# Exploring a minibinder's interface with a DUF5666 protein

The target is a DUF5666 domain-containing protein from Chloroflexota: MANSEGPVLLSGGKTVAVAGTAEAIVSASRRVKSVVIIAKSGNTNRVYVGGADVNSATNGGLSAGQSVTIESVEWLDLADIYLNVGFNGEGVDFYAVKA

The starting minibinder is: STAKFIVNASHARMNIGIILKQARKQRASSVTVETRDGDVIRVRYSRRTEARVERRLRRFAREVQ

Here is the predicted structure of the unmutated complex.
Amino acid sequence: MANSEGPVLLSGGKTVAVAGTAEAIVSASRRVKSVVIIAKSGNTNRVYVGGADVNSATNGGLSAGQSVTIESVEWLDLADIYLNVGFNGEGVDFYAVKA
Amino acid sequence: STAKFIVNASHARMNIGIILKQARKQRASSVTVETRDGDVIRVRYSRRTEARVERRLRRFAREVQ
């Protein structure tokens, strides 16, 4: 019944050039079933993950090495995920399962 | 249609904006969010009620953290 194909993993990184300005985690639409987003170990300040209006007021953010995950039964688009940072040039690594 | 998401309870609040954007894109009539610890919320969704849905989902995320 189930169509079994091994997961297709993709990975990447994203840094935000200017603290306070939200940037999408990817530059082009990418459909995935799941993603884990991990604050880079070299960050000195928190990184904030959310939608297009994300900033330090929308959530508590991720300290270096912390992660957040989201999984969708159908799919989600990585282009709908945004980052903001407390310090210029900081960011995340991410790993996703292609939809 | 139902938009269903599975999230970690820790930092669950970060996902709410993403979930709402996806529900809008899918024109979903309901949203289900589960945590890996087994907490579940199911809410009816429409563009008209989005602000109320957001408040319910954010409350859920706060309570499960």
């Amino acid at each position: 019944m189930a169509n079994s194909e091994g997961p297709v993993l993709l990975s990447g990184g994203k840094t935000v050039a200017v603290a306070g300005t939200a940037e999408a985690i990817v530059s082009a639409s990418r459909r995935v079933k799941s993603v884990v987003i991990i604050a880079k170990s070299g960050n000195t300040n928190r990184v904030y993950v959310g939608g297009a209006d994300v900033n330090s007021a929308t959530n508590g953010g991720l300290s270096a090495g912390q992660s957040v995950t989201i999984e969708s039964v159908e799919w989600l688009d990585l282009a709908d995920i945004y980052l903001n940072v407390g310090f210029n040039g900081e960011g995340v690594d991410f790993y996703a399962v292609k939809a | 249609s139902t938009a269903k998401f599975i999230v970690n309870a820790s930092h669950a609040r970060m996902n709410i904006g993403i979930i709402l954007k996806q529900a809008r894109k899918q024109r979903a009539s309901s949203v289900t969010v589960e945590t890996r610890d087994g907490d579940v919320i199911r809410v009816r969704y429409s563009r008209r009620t989005e602000a109320r849905v957001e408040r319910r989902l954010r409350r859920f995320a706060r309570e499960v953290q």

All structures and binding effects here are computed rather than measured, and they may be mistaken.

## 1. F5→H and R13→M

The binder's F5 rests against target I70 and S72, while its R13 touches target N59 and hydrogen-bonds to the T58 backbone. With F5→H and R13→M, does the binder hold on any differently?

Yes, it is predicted to lose some hold, and the starting design remains the incumbent. No reliable pose emerges, though polar histidine may cover target I70 less well than phenylalanine.

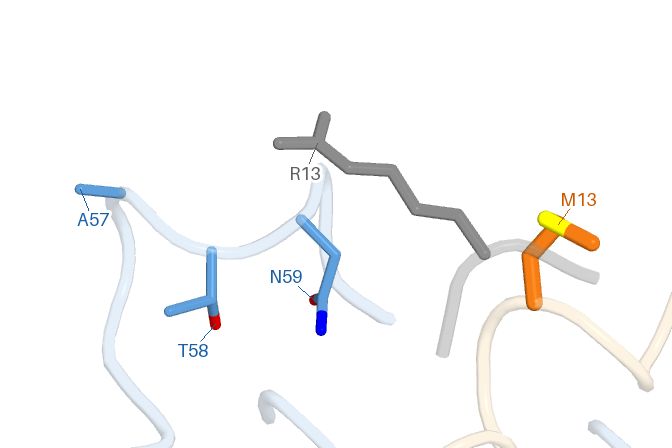
R13→M near target A57, T58 and N59, overlaid on the earlier pose, with the old side chain gray, the new one orange and the target blue. Throughout, dashed lines are the polar contacts of just the one model drawn; a bond that most other predictions lack is treated as absent in the text.

## 2. K4→R, K25→I and R36→K

Binder K4 pairs backbones with target V73. Binder K25 forms salt bridges with target D77 and D80, as binder R36 does with target E71. How do K4→R, K25→I and R36→K affect recognition?

Predicted recognition suffers, so the incumbent stays. The variant's placement is uncertain, but isoleucine cannot form salt bridges, which is one plausible cost.

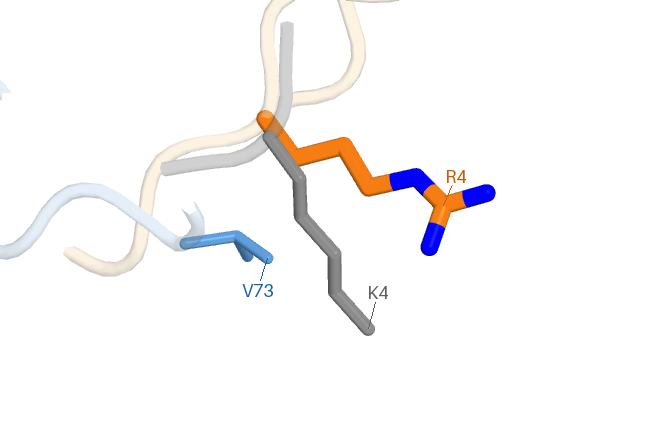
K4→R beside target V73.

## 3. T2→N and R58→E

Binder T2 makes no lasting target contact, and R58, on the binder's second helix, only grazes target T58. With T2→N and R58→E, is binding tightened or loosened?

Tightened, by the look of the prediction, and this variant becomes the incumbent. Neither new residue holds the target, so their contacts do not explain the gain. Elsewhere, binder Q22 trades target W75 for hydrogen bonds to D80 and the D77 backbone, while binder Q26 settles against W75.

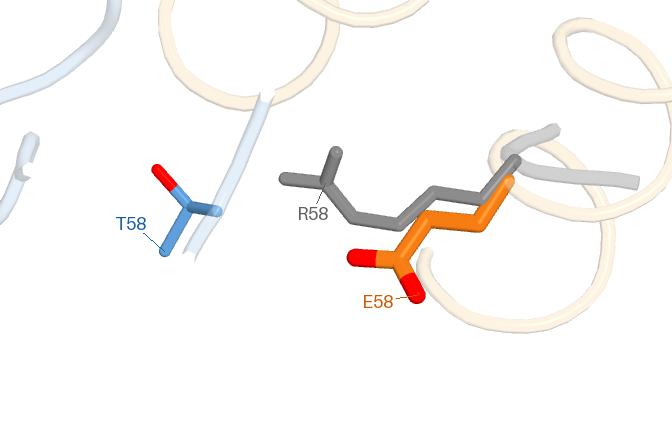
R58→E with target T58.

## 4. F5→Y, M14→F and N15→R

On the binder's first helix, M14 nestles among target V49, N59, G61, L62 and V68. Binder N15 hydrogen-bonds to the target's T69 backbone and, like binder F5, touches target I70. Do F5→Y, M14→F and N15→R hurt or help?

They hurt predicted binding badly, and the incumbent stands. There is no dependable pose to inspect, but all three side chains grow and may crowd the interface.

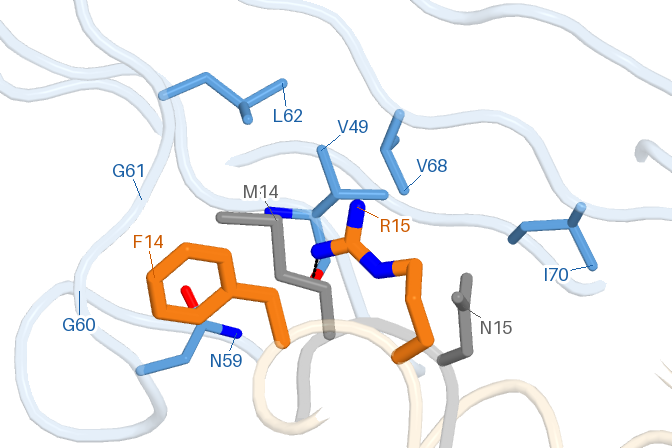
M14→F and N15→R among target V49, N59, G61, L62, V68 and I70.

## 5. K21→L and Q22→F

Binder K21 forms a salt bridge with target D80. Its neighbour Q22 touches target L76 and hydrogen-bonds to D80 and the D77 backbone. Are K21→L and Q22→F a good idea or a bad one?

A bad one: predicted binding drops sharply, and both are discarded. L21 still touches target D80, and F22 lies against target W75, L76, D77 and D80. Their polar bonds are gone, however, as is binder K25's bridge to D77. Greasy contact seems a poor substitute on this acidic patch.

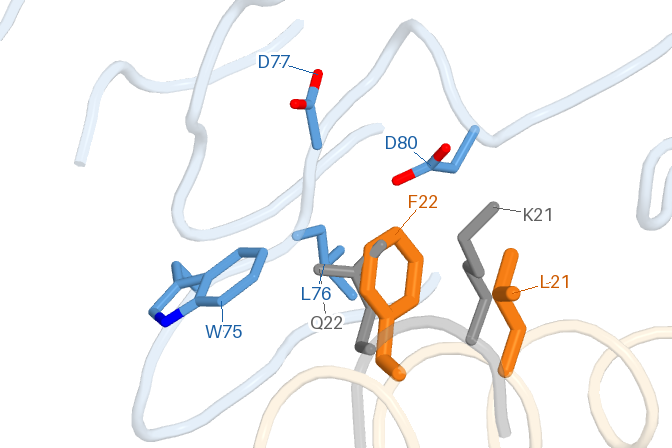
Q22→F and K21→L beside target W75, L76, D77 and D80.

## 6. K4→T, V7→A and K21→A

Binder K4, V7 and K21 meet target V73, I70 and D80, respectively. If we swap in K4→T, V7→A and K21→A, does the grip change?

Yes, the modelled grip is far weaker, so the incumbent stays. T4 preserves the backbone bond, but A7 no longer reaches target I70 and A21 offers D80 no charge. The alanines are therefore the likelier culprits.

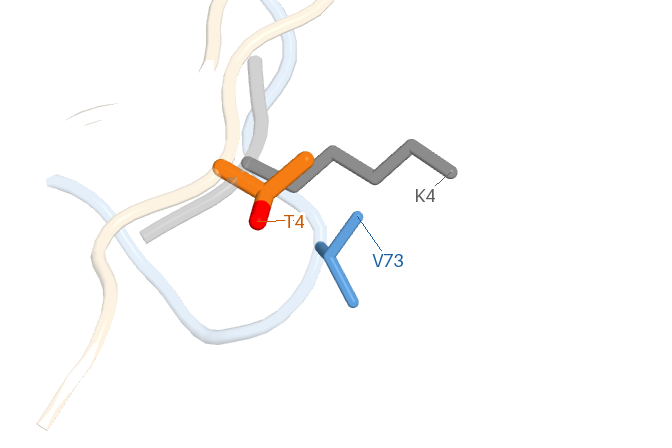
K4→T next to target V73.

## 7. F5→P, I6→L and Q26→N

Binder F5 covers target I70 and S72, binder I6 pairs backbones with target E71, and binder Q26 holds target W75. What do F5→P, I6→L and Q26→N do to recognition?

Recognition is predicted to suffer, and the variant is dropped. The binder sits differently, with none of the new residues in steady contact. Proline lacks a backbone NH and fits strands poorly, so it may disrupt the pairing.

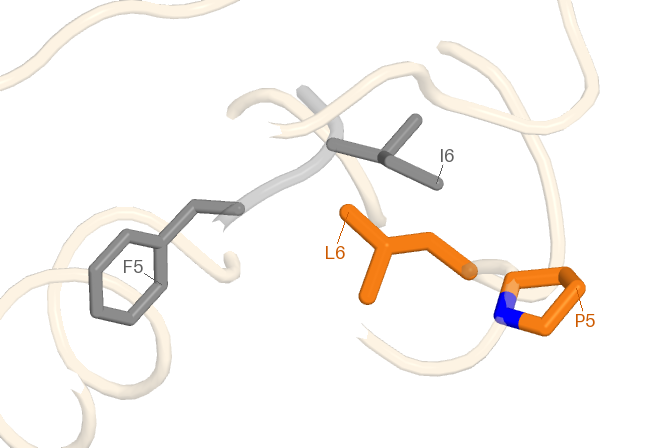
I6→L and F5→P, with the old binder overlaid on the new pose and no target residue near enough to draw.

## 8. H11→Y and R13→D

Binder H11 leans on target L62 and V68, while binder R13 bonds to the target's T58 backbone. Do H11→Y and R13→D tighten binding or loosen it?

They loosen it greatly in the prediction, leaving the incumbent in place. Tyrosine may be too bulky here, though without a trustworthy pose that is a guess.

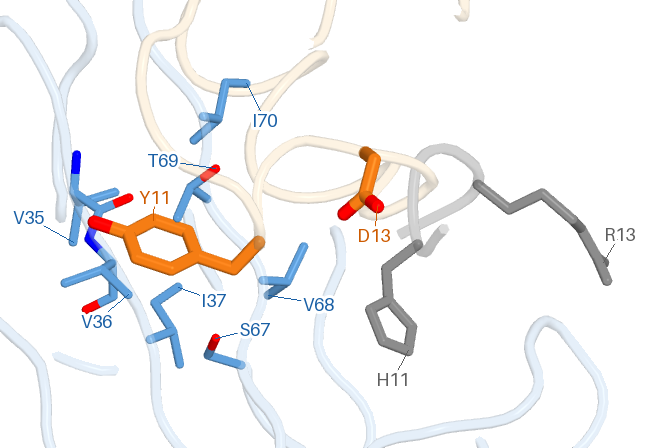
H11→Y and R13→D overlaid on the earlier pose, with target V35 to I37 and S67 to I70.

## 9. I6→E and M14→P

Binder I6 lies against target E71, and binder M14 fills the patch around target V49, L62 and V68. Do I6→E and M14→P help or hurt?

They hurt computed binding severely, and neither is kept. No clear pose emerges, but glutamate could repel target E71, and proline could kink the binder's helix.

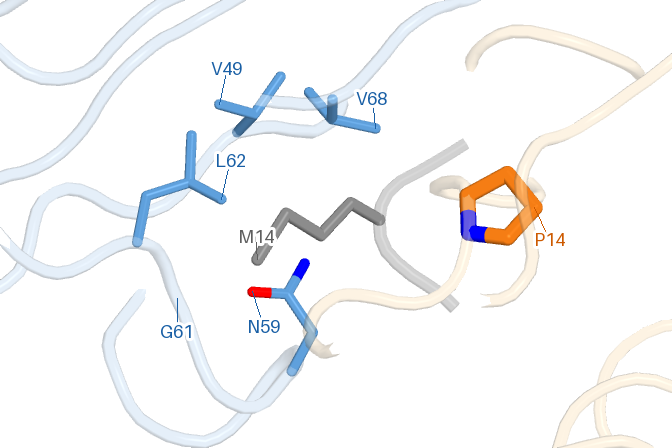
M14→P among target V49, N59, G61, L62 and V68.

## 10. M14→I and Q22→R

Binder M14 occupies that same hydrophobic patch, while binder Q22 hydrogen-bonds to target D77 and D80. How about M14→I and Q22→R: good idea or bad?

Bad, since expected affinity falls steeply, and the incumbent carries on. The pose is unresolved. Branched isoleucine may fit less well than flexible methionine, and arginine, despite its suitable charge, may overshoot glutamine's partners.

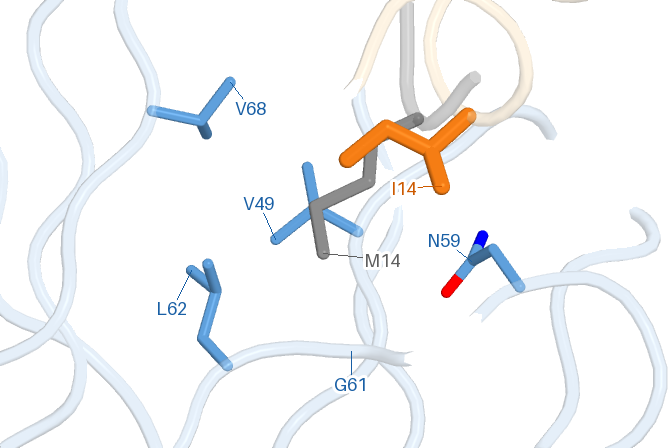
M14→I with target V49, N59, G61, L62 and V68.

## 11. I6→F, N15→D and K21→E

Binder I6 meets target E71, binder N15 meets target T69 and I70, and binder K21 pairs with target D80. Does a variant with I6→F, N15→D and K21→E hold on differently?

Yes, it is predicted to lose much of its hold and is set aside. It has no convincing placement, but E21 would probably repel target D80, and D15 could bury a charge against target I70.

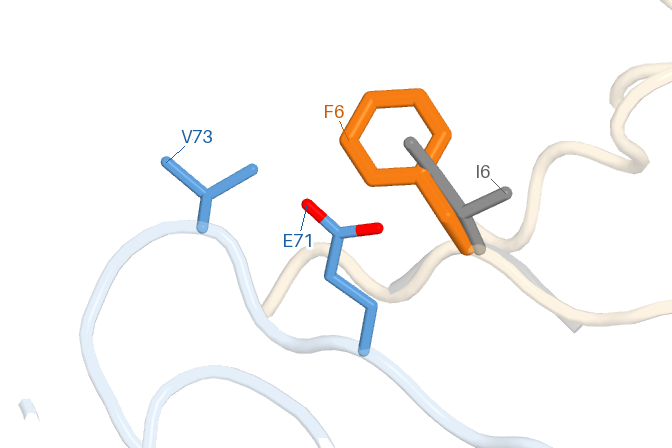
I6→F beside target E71 and V73.

## 12. N8→P and H11→N

N8, in a binder loop, hydrogen-bonds to target T69, and binder H11 touches target L62 and V68. How does recognition respond to N8→P and H11→N?

Modelled recognition suffers heavily, so the incumbent remains. Proline might distort the turn into the helix, and asparagine offers less packing surface, but the pose is too uncertain to tell.

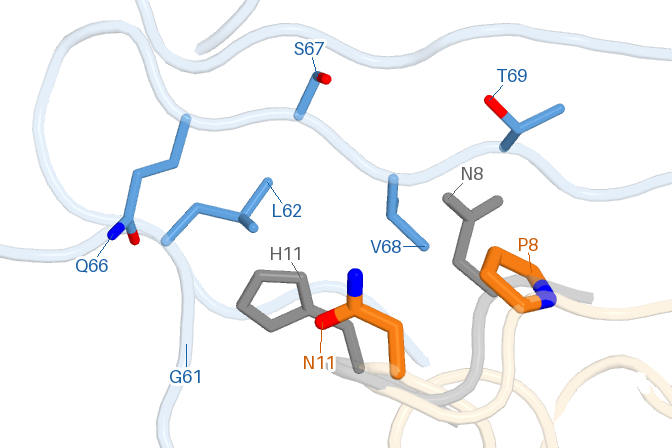
H11→N and N8→P near target G61, L62 and Q66 to T69.

## 13. R13→Y, M14→W and I18→M

Binder R13 reaches the target's T58 backbone, binder M14 sits by target V49 and L62, and binder I18 rests on target G50 and I81. With R13→Y, M14→W and I18→M, is binding tighter or looser?

Much looser, the prediction suggests, and nothing carries forward. The variant finds no dependable pose, possibly because tryptophan overfills methionine's space.

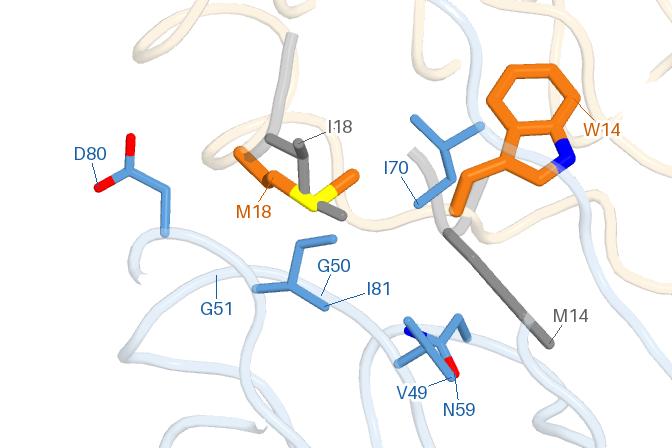
I18→M and M14→W among target V49, G50, G51, N59, I70, D80 and I81.

## 14. K4→H, N15→L and T49→Q

Binder K4 pairs with target V73, and binder N15 bonds to the target's T69 backbone while touching I70. T49, in a binder loop, has no regular partner. Do K4→H, N15→L and T49→Q hurt or help?

They help predicted binding greatly, giving a new incumbent. H4 keeps the contacts with target V73, Q49 stays free, and L15 lies against target V68 and I70. Binder H11 gains a hydrogen bond to the target's S67 backbone, while those from binder positions 8, 13 and 15 disappear. Leucine's match to a hydrophobic surface is a plausible explanation, although no variant tests it alone.

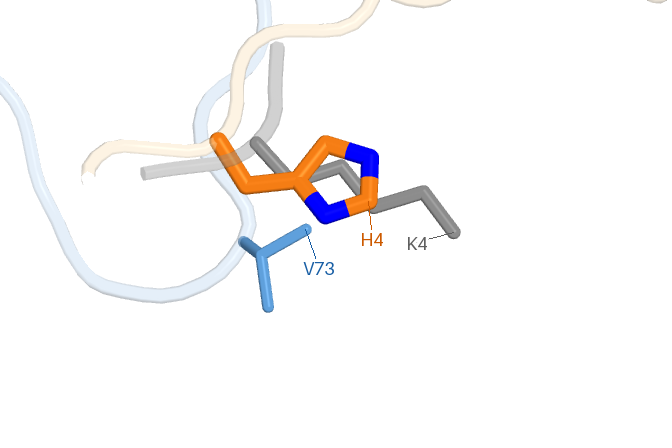
K4→H alongside target V73.

## 15. K21→F and Q22→Y

Binder K21 now touches target Y82 as well as bridging to D80, and binder Q22 still bonds to target D77 and D80. Are K21→F and Q22→Y good or bad for binding?

Neither, really. Predicted binding holds about steady, and the incumbent stays. F21 touches target D80 without a salt bridge, while Y22 retains glutamine's hydrogen bonds. Tyrosine's hydroxyl may explain the contrast with Q22→F, though the accompanying mutations differ too.

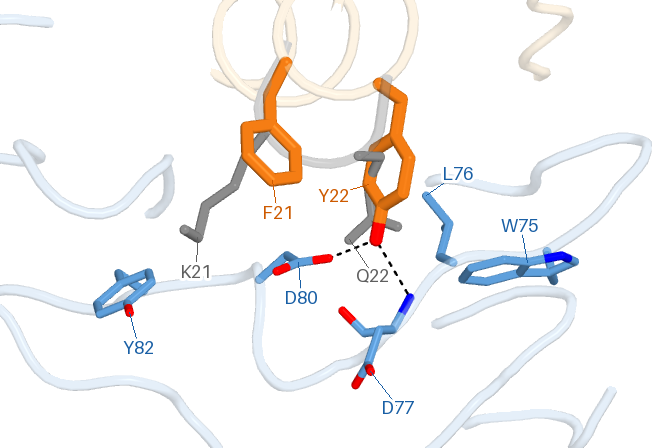
Q22→Y and K21→F beside target W75, L76, D77, D80 and Y82.

## 16. R13→A, G17→D and R47→P

In the incumbent, R13 and R47 have no steady target partners, and G17 only brushes target G51. Do R13→A, G17→D and R47→P alter the hold?

Yes, this variant is predicted to hold on better and becomes the incumbent. D17 still only skims target G51, A13 and P47 make no lasting contact, and binder K21 loses its salt bridge. The contacts do not account for the improvement.

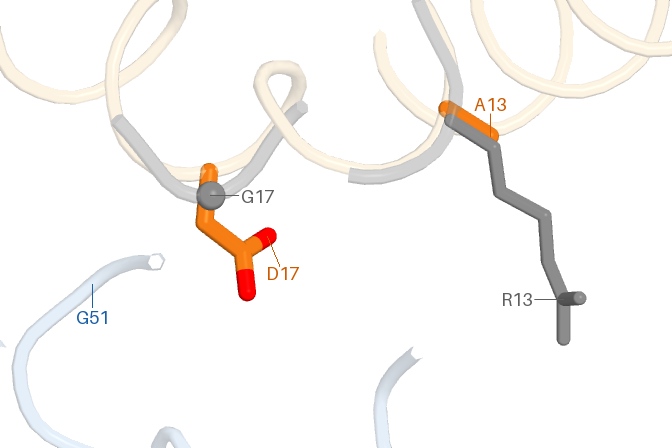
G17→D and R13→A with target G51.

## What this target wants

The best design overall, predicted to bind far better than the start, combines the mutations of variants 3, 14 and 16: SNAHFIVNASHAAMLIDIILKQARKQRASSVTVETRDGDVIRVRYSPRQEARVERRLERFAREVQ

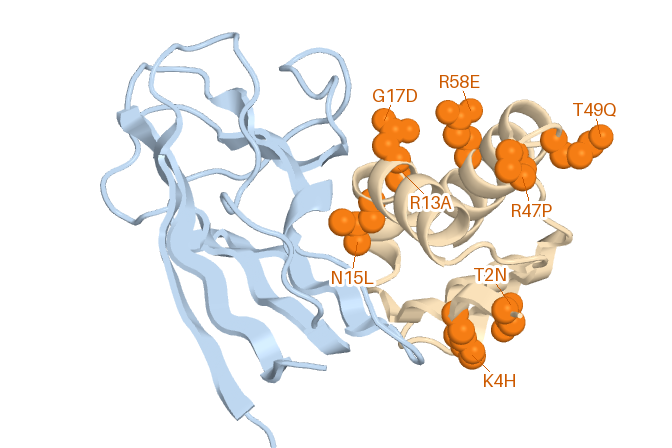
The final complex, with the target pale blue, the binder pale orange and side chains changed from the start as orange spheres.

The predictions favor a binder strand whose positions 4 and 6 pair backbones with target V73 and E71, with hydrophobic F5 and V7 covering target I70. On the binder's first helix, they favor flexible methionine at 14, leucine at 15 and isoleucine at 18 against the target's hydrophobic surface, with H11 bonding to target S67.

Around target D77 and D80, they favor a hydrogen-bonding glutamine or tyrosine at binder position 22 and a positive charge at 25, while the salt bridge from 21 appears dispensable. Binder Q26 holds target W75, and binder R36 pairs with target E71.

Because mutations always come in groups here, individual warnings are tentative. Still, the predictions argue against replacing binder M14, shrinking V7, pointing acids at the target's acids, or putting proline in the binding strand, the first helix or the loop between them.